Minibinder mutations against a Bacillus pumilus chemotaxis protein

The site posed a problem of mixed chemistry: its helices interspersed leucines, isoleucines and valines with glutamates and other polar residues, so a binder had to cover hydrocarbon without stranding charges. The target was a methyl-accepting chemotaxis protein from Bacillus pumilus, possibly a single domain of it.

Target sequence: MTSIAKSIEENGTAIQALETRSAEINHIPHVITDIANQTNLLALNAAIEAARAGEHRKRFAVVADEVRKLAEESQSSSNMISHLISEIQKEMTHSTNAIKRVREETSQGTVLISHRRII

Starting binder: NDSEEDIEELKEELKDLAKIVFKEFRKLRKFYKENPDFSKETREQFLEVMKLKLEVLKFIAAVLPELREEYEEAKKEFEELQ

Co-folded model of the target and the binder:
Amino acid sequence: MTSIAKSIEENGTAIQALETRSAEINHIPHVITDIANQTNLLALNAAIEAARAGEHRKRFAVVADEVRKLAEESQSSSNMISHLISEIQKEMTHSTNAIKRVREETSQGTVLISHRRII
Amino acid sequence: NDSEEDIEELKEELKDLAKIVFKEFRKLRKFYKENPDFSKETREQFLEVMKLKLEVLKFIAAVLPELREEYEEAKKEFEELQ
């Protein structure tokens, strides 16, 4: 095997690892949506409990307000994670296409040129 | 090259996001522990949100192995609430 063939095999292995992780990456947006929904429900329920407690448990109102702020932060981090996943998927597509072109050119070169010229 | 540099930049952004999610998880844990007199429904929602955040952190730790030890610690902290 030549150094060119080794390089193609090594790049192909890295791309396969990224493609395997693609299924895991696609799952994360669903988890992120669930976080946003569940954190909003938590903030609502904490606010209801604070309203029922009135002045007797003022700390419930403090916690409810902090959970509401956390829900806003969770929306922001969820948006950033979704953007990163989109960018990762774009980079995997670009790398996959580049590897396919190199494999096609190498295969055509190997057929037209004796295998001894690959060093 | 552009693809490798872009992936490394994305990994750095993931690390910054992980710090935020770990902080959010620990804040939820603190609220849960400090407020045992919330309704059962509200307390279960705290646990559900913490569990979902751990699932995100598990994914990030699989991509960024340097975060695995902190993820395992957070997972243990969550299990101690059960």

The 82-residue binder met the site with two helices and their connecting loop. Every structure and every gain, loss or tie below was a computational estimate, never a measurement. Each round mutated the running best and was compared with it. Residues belong to the binder unless marked as the target's.

1. L10→M + F46→I was predicted to impair binding severely. L10 on helix 1 had rested against target L84, E87 and I88, and F46 on helix 2 against target L42 and V67. Both replacements were hydrophobic but differently shaped. The variant could not be placed reliably, and neither mutation could be singled out.

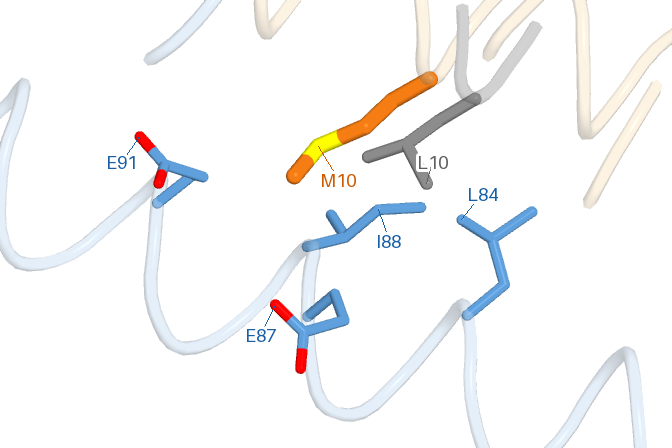
L10→M beside target L84, E87, I88 and E91, with the old side chain gray, the new one orange and target residues blue. These views use one predicted model apiece and draw its polar contacts as dashes; the discussion ignores those that don't recur across predictions.

2. F31→M + T42→L was predicted to improve binding. On helix 1, M31 kept the phenylalanine's contacts with target V63 and V67 but left target E66. On helix 2, L42 traded threonine's hydrogen bond to target E49 for packing against target L42, N45, A46 and E49. Wider nonpolar coverage plausibly helped, though the credit belonged to the pair, which became the running best.

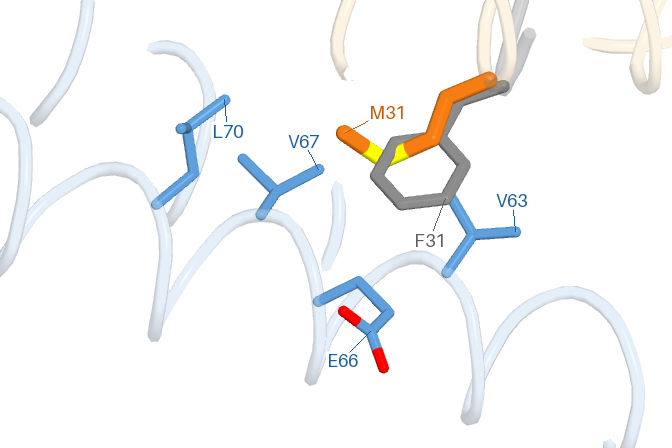
F31→M beside target V63, E66, V67 and L70.

3. L17→V + F46→Q scored far below the running best. The shorter V17 on helix 1 still met target M80 and I81 but no longer target L84. Q46 put a polar amide against target V67 and lost target L42. The binder also shifted as a whole, further obscuring each mutation's share.

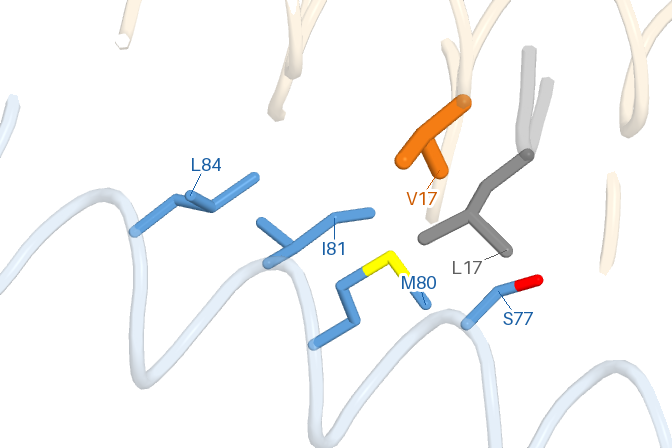
L17→V beside target S77, M80, I81 and L84.

4. V21→N + E24→R, both on helix 1, was expected to reduce affinity. V21 had only grazed target I81, whereas N21 hydrogen-bonded to target S77. R24 turned a like-charge approach to target E73 into a salt bridge, but K27 lost its own bridge to that glutamate. The arginine may simply have displaced an existing partner.

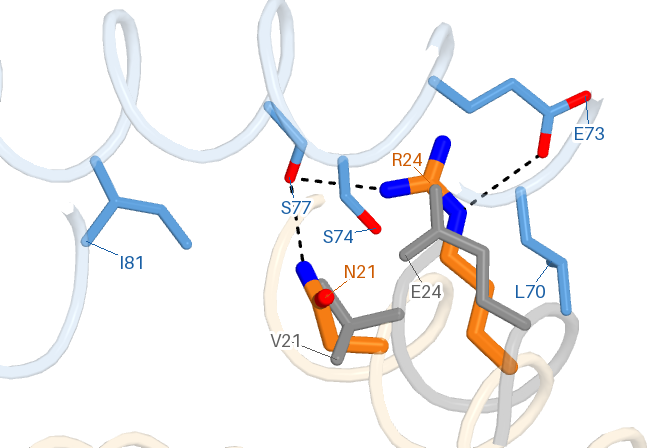
E24→R and V21→N beside target L70, E73, S74, S77 and I81.

5. F38→Y + L42→T was predicted to impair binding sharply. In the loop, F38 had lain against target F60 and V63, while Y38 lay against target E49 instead. T42 regained its hydrogen bond to target E49 but gave up the leucine's wider packing. N35 and D37 both lost target R59, suggesting a dislodged loop.

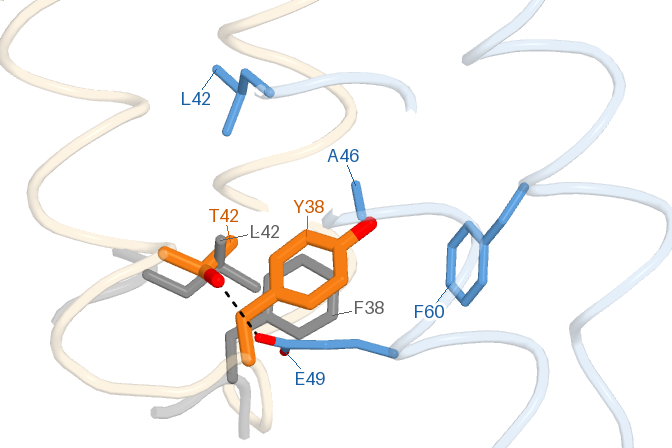
L42→T and F38→Y beside target L42, A46, E49 and F60, with the old binder laid onto the new pose.

6. F46→D scored far below the running best. No dependable binding arrangement emerged once a carboxylate replaced the ring that had covered target L42 and V67. Burying a charge there was probably costly. Together with the isoleucine and glutamine variants, this suggested a need for a large hydrophobic side chain.

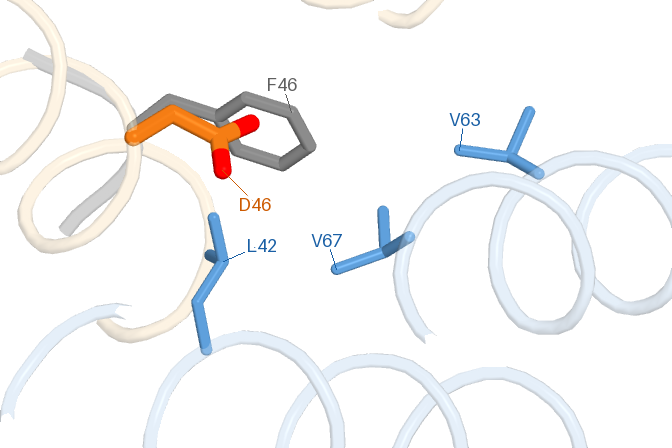
F46→D beside target L42, V63 and V67, with the variant laid onto the earlier design's pose.

7. F59→M was expected to reduce affinity greatly. Near the end of helix 2, the ring had pressed on target E24 and I28, whereas methionine lay against target H27, I28 and V31. Far away, M31 lost target V63 and V67. A flexible chain apparently could not seat the binder as the ring had.

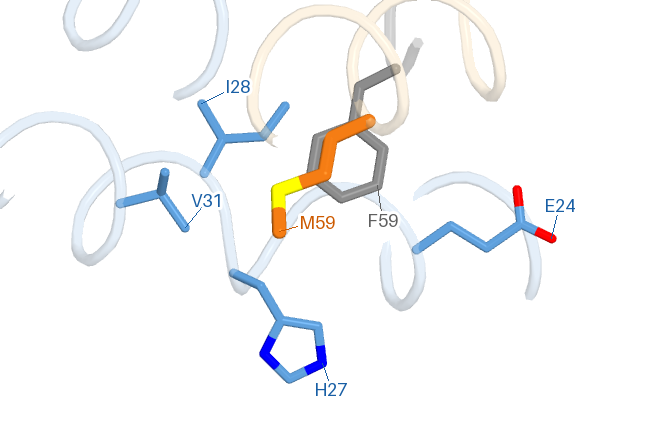
F59→M beside target E24, H27, I28 and V31.

8. I20→N + V63→D scored below the running best. Position 20 on helix 1 only brushed target S77, before and after. On helix 2, D63 formed a salt bridge with target R21, which valine had scarcely reached. The contacts did not explain the decline, though both new residues generally favor helices less than those they replaced.

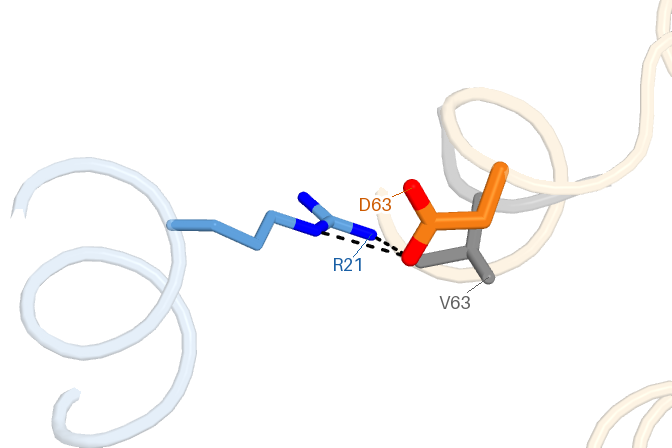
V63→D beside target R21.

9. With L52→V, binding was predicted to be strongly impaired. From helix 2, leucine had spanned target V31, D34, I35 and Q38, but valine reached only target V31 and I35. Hydrophobicity without leucine's length seemed insufficient.

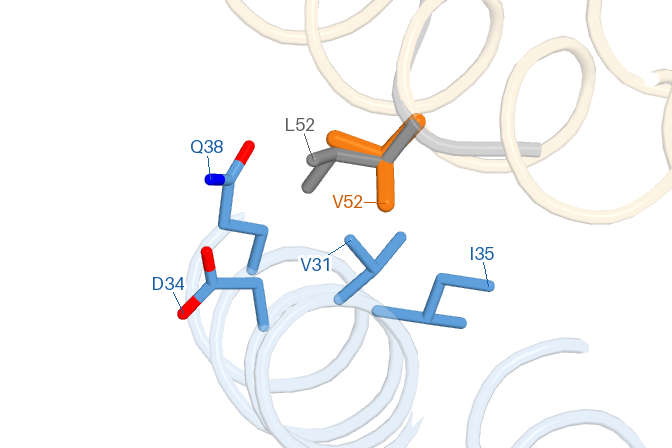
L52→V beside target V31, D34, I35 and Q38.

10. F38→M was expected to reduce affinity substantially. The ring's packing on target F60 and V63 gave way to glancing contact with target E49 and F60, and neighboring D37 slipped off target F60. Like the tyrosine variant, this suggested that the loop relied on a rigid, wholly nonpolar ring.

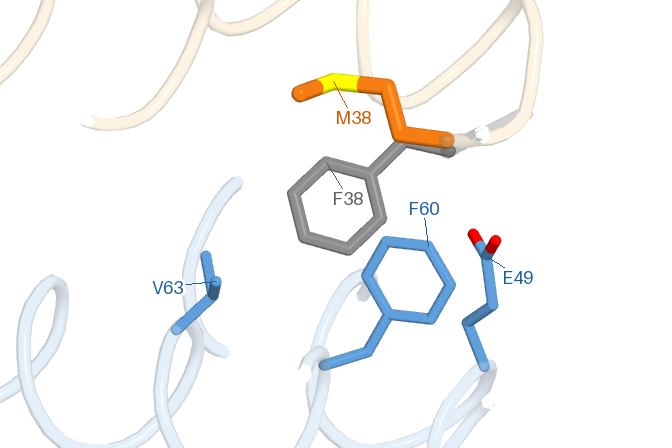
F38→M beside target E49, F60 and V63.

11. M31→P was predicted to impair binding. Proline kept target V63 but lost target V67. Its short reach and missing backbone NH, which tends to disrupt a helix, were both plausible causes.

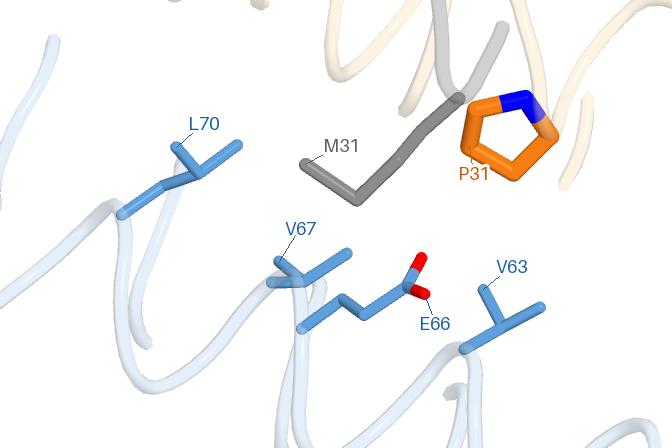
M31→P beside target V63, E66, V67 and L70.

12. L52→A scored far below the running best. Of the leucine's partners, only target I35 remained, while target V31, D34 and Q38 were lost. As with valine, the side chain appeared too short to fill the space.

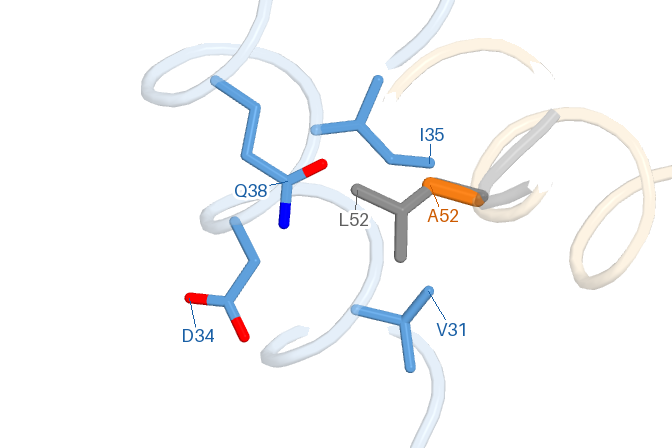
L52→A beside target V31, D34, I35 and Q38.

13. L17→G was expected to enhance affinity. Leucine had lain against target M80, I81 and L84, whereas glycine only skimmed the first two. Elsewhere, M31 gained target E66 and V56 gained target V31. Removing bulk may have let the helices settle differently, but the local contacts did not explain the gain. In hindsight, F46→Q looked the likelier cause of the loss in round 3. G17 was carried into the new running best.

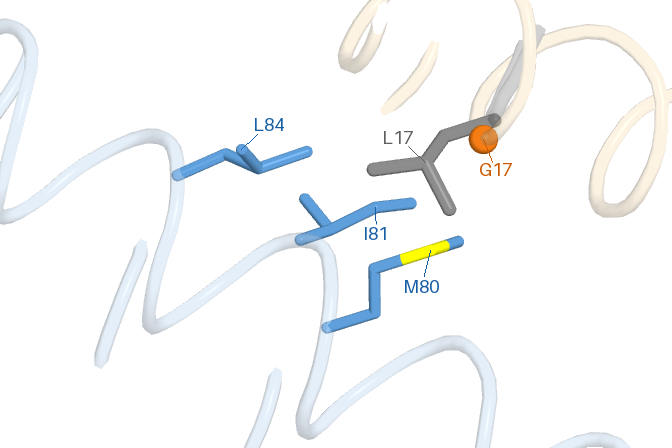
L17→G beside target M80, I81 and L84.

14. E4→D left predicted binding essentially unchanged. Neither acid, near the start of helix 1, made lasting contact with the target, so shortening the side chain had little to disturb. E4 was retained.

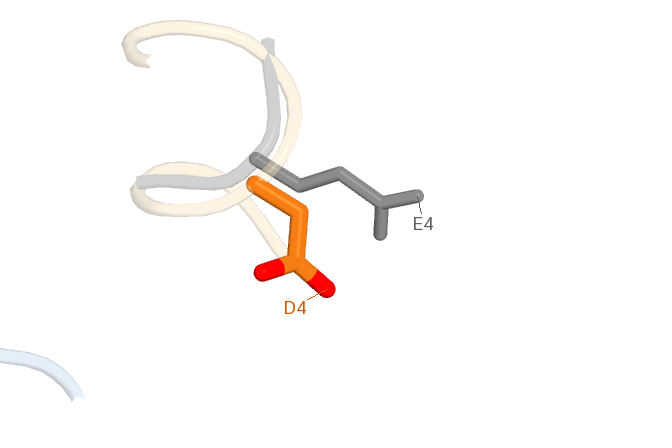
E4→D, with no target residue close enough to draw.

15. N35→D + F59→I was predicted to impair binding heavily. In the loop, D35 replaced a hydrogen bond to target R59 with a salt bridge and touched target V63. F59 had by now covered target E24, I25, I28 and I85, but isoleucine kept only target I28, and L52 lost target V31. Round 7 made the missing ring the likelier cause, although D35 was never tested alone.

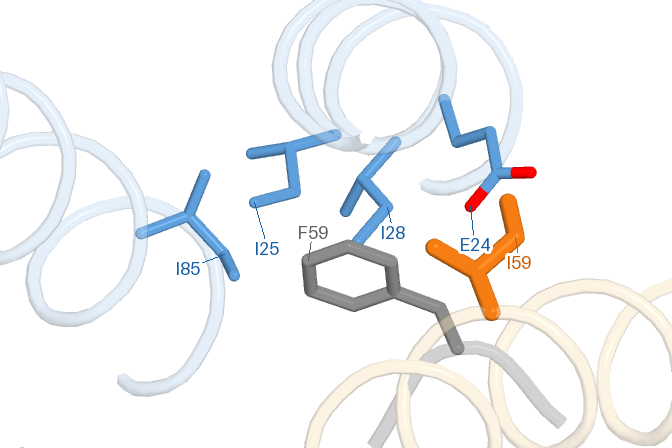
F59→I beside target E24, I25, I28 and I85.

16. K27→Y + K53→G scored far below the running best. K27 on helix 1 had formed a salt bridge with target E73. K53 on helix 2 had laid its hydrocarbon chain on target I35 and hydrogen-bonded to target S74. Neither replacement could reproduce those roles, but the variant's placement was too uncertain to apportion the loss.

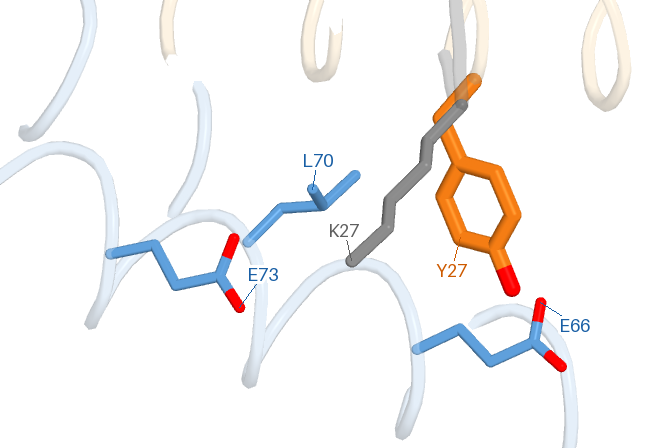
K27→Y beside target E66, L70 and E73.

17. For M31→R + S39→Y, affinity was expected to be much reduced. M31 had rested on target V63 and E66, and loop residue S39 had hydrogen-bonded to target E49 through both backbone and side chain. No trustworthy complex was obtained. A charge beside valine, a bulky ring in place of serine, or both could have been responsible.

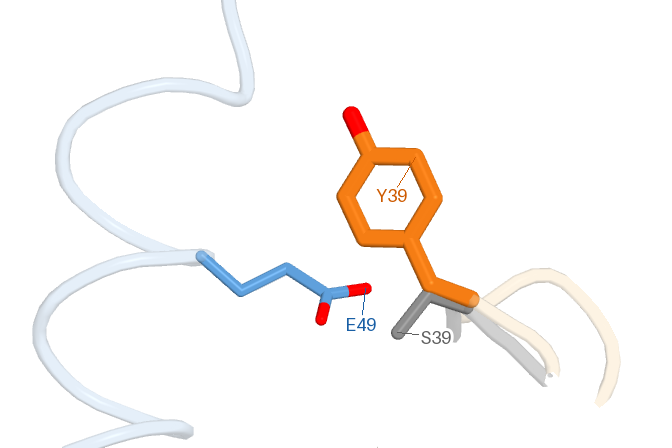
S39→Y beside target E49, with the variant laid onto the earlier design's pose.

18. E55→Q scored about level with the running best. On helix 2, glutamate had made only faint contact with target H27, I28 and V31, and glutamine only with target V31. V56 lost target I81 and F59 lost target I85, without evident cost. The charge seemed unimportant, and E55 was kept.

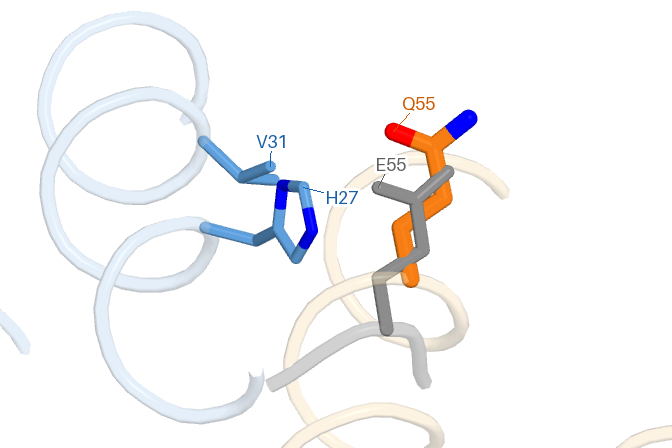
E55→Q beside target H27 and V31.

The best design overall came from round 13 and carried L17→G + F31→M + T42→L. It scored far above the starting binder, and its interface was modelled with confidence.

Final binder: NDSEEDIEELKEELKDGAKIVFKEFRKLRKMYKENPDFSKELREQFLEVMKLKLEVLKFIAAVLPELREEYEEAKKEFEELQ

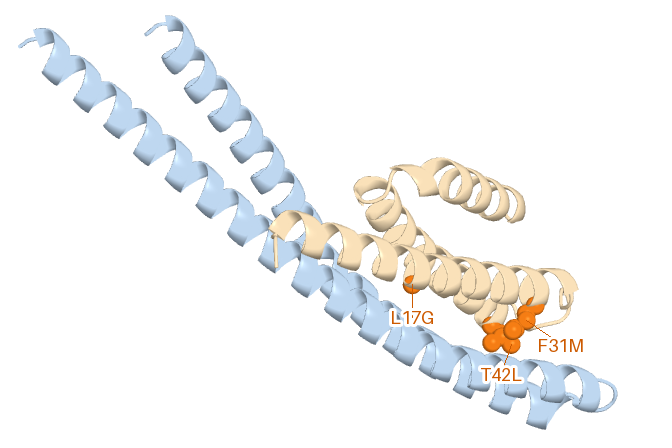
The final complex, with the target pale blue, the binder pale orange and side chains that differ from the start as orange spheres.

For this target, the predictions favored large hydrophobic side chains at well-spaced anchors. These were phenylalanine at 38 against target F60 and V63, at 46 against target L42 and V67, and at 59 against target I25, I28 and I85, plus leucine at 52 across target V31, D34, I35 and Q38. Methionine at 31 and leucine at 42 were favored as a pair, while position 17 did better with glycine than with leucine.

The favored design also kept K27 with target E73, N35 and D37 with target R59, S39 with target E49, and K53 with target S74, though none was tested alone. Positions 4 and 55 tolerated conservative changes. The predictions argued against shortening the anchors, swapping their rings for flexible or charged side chains, and placing proline at 31. They also argued against trading existing contacts for new salt bridges, since the paired mutations that introduced one scored below the running best.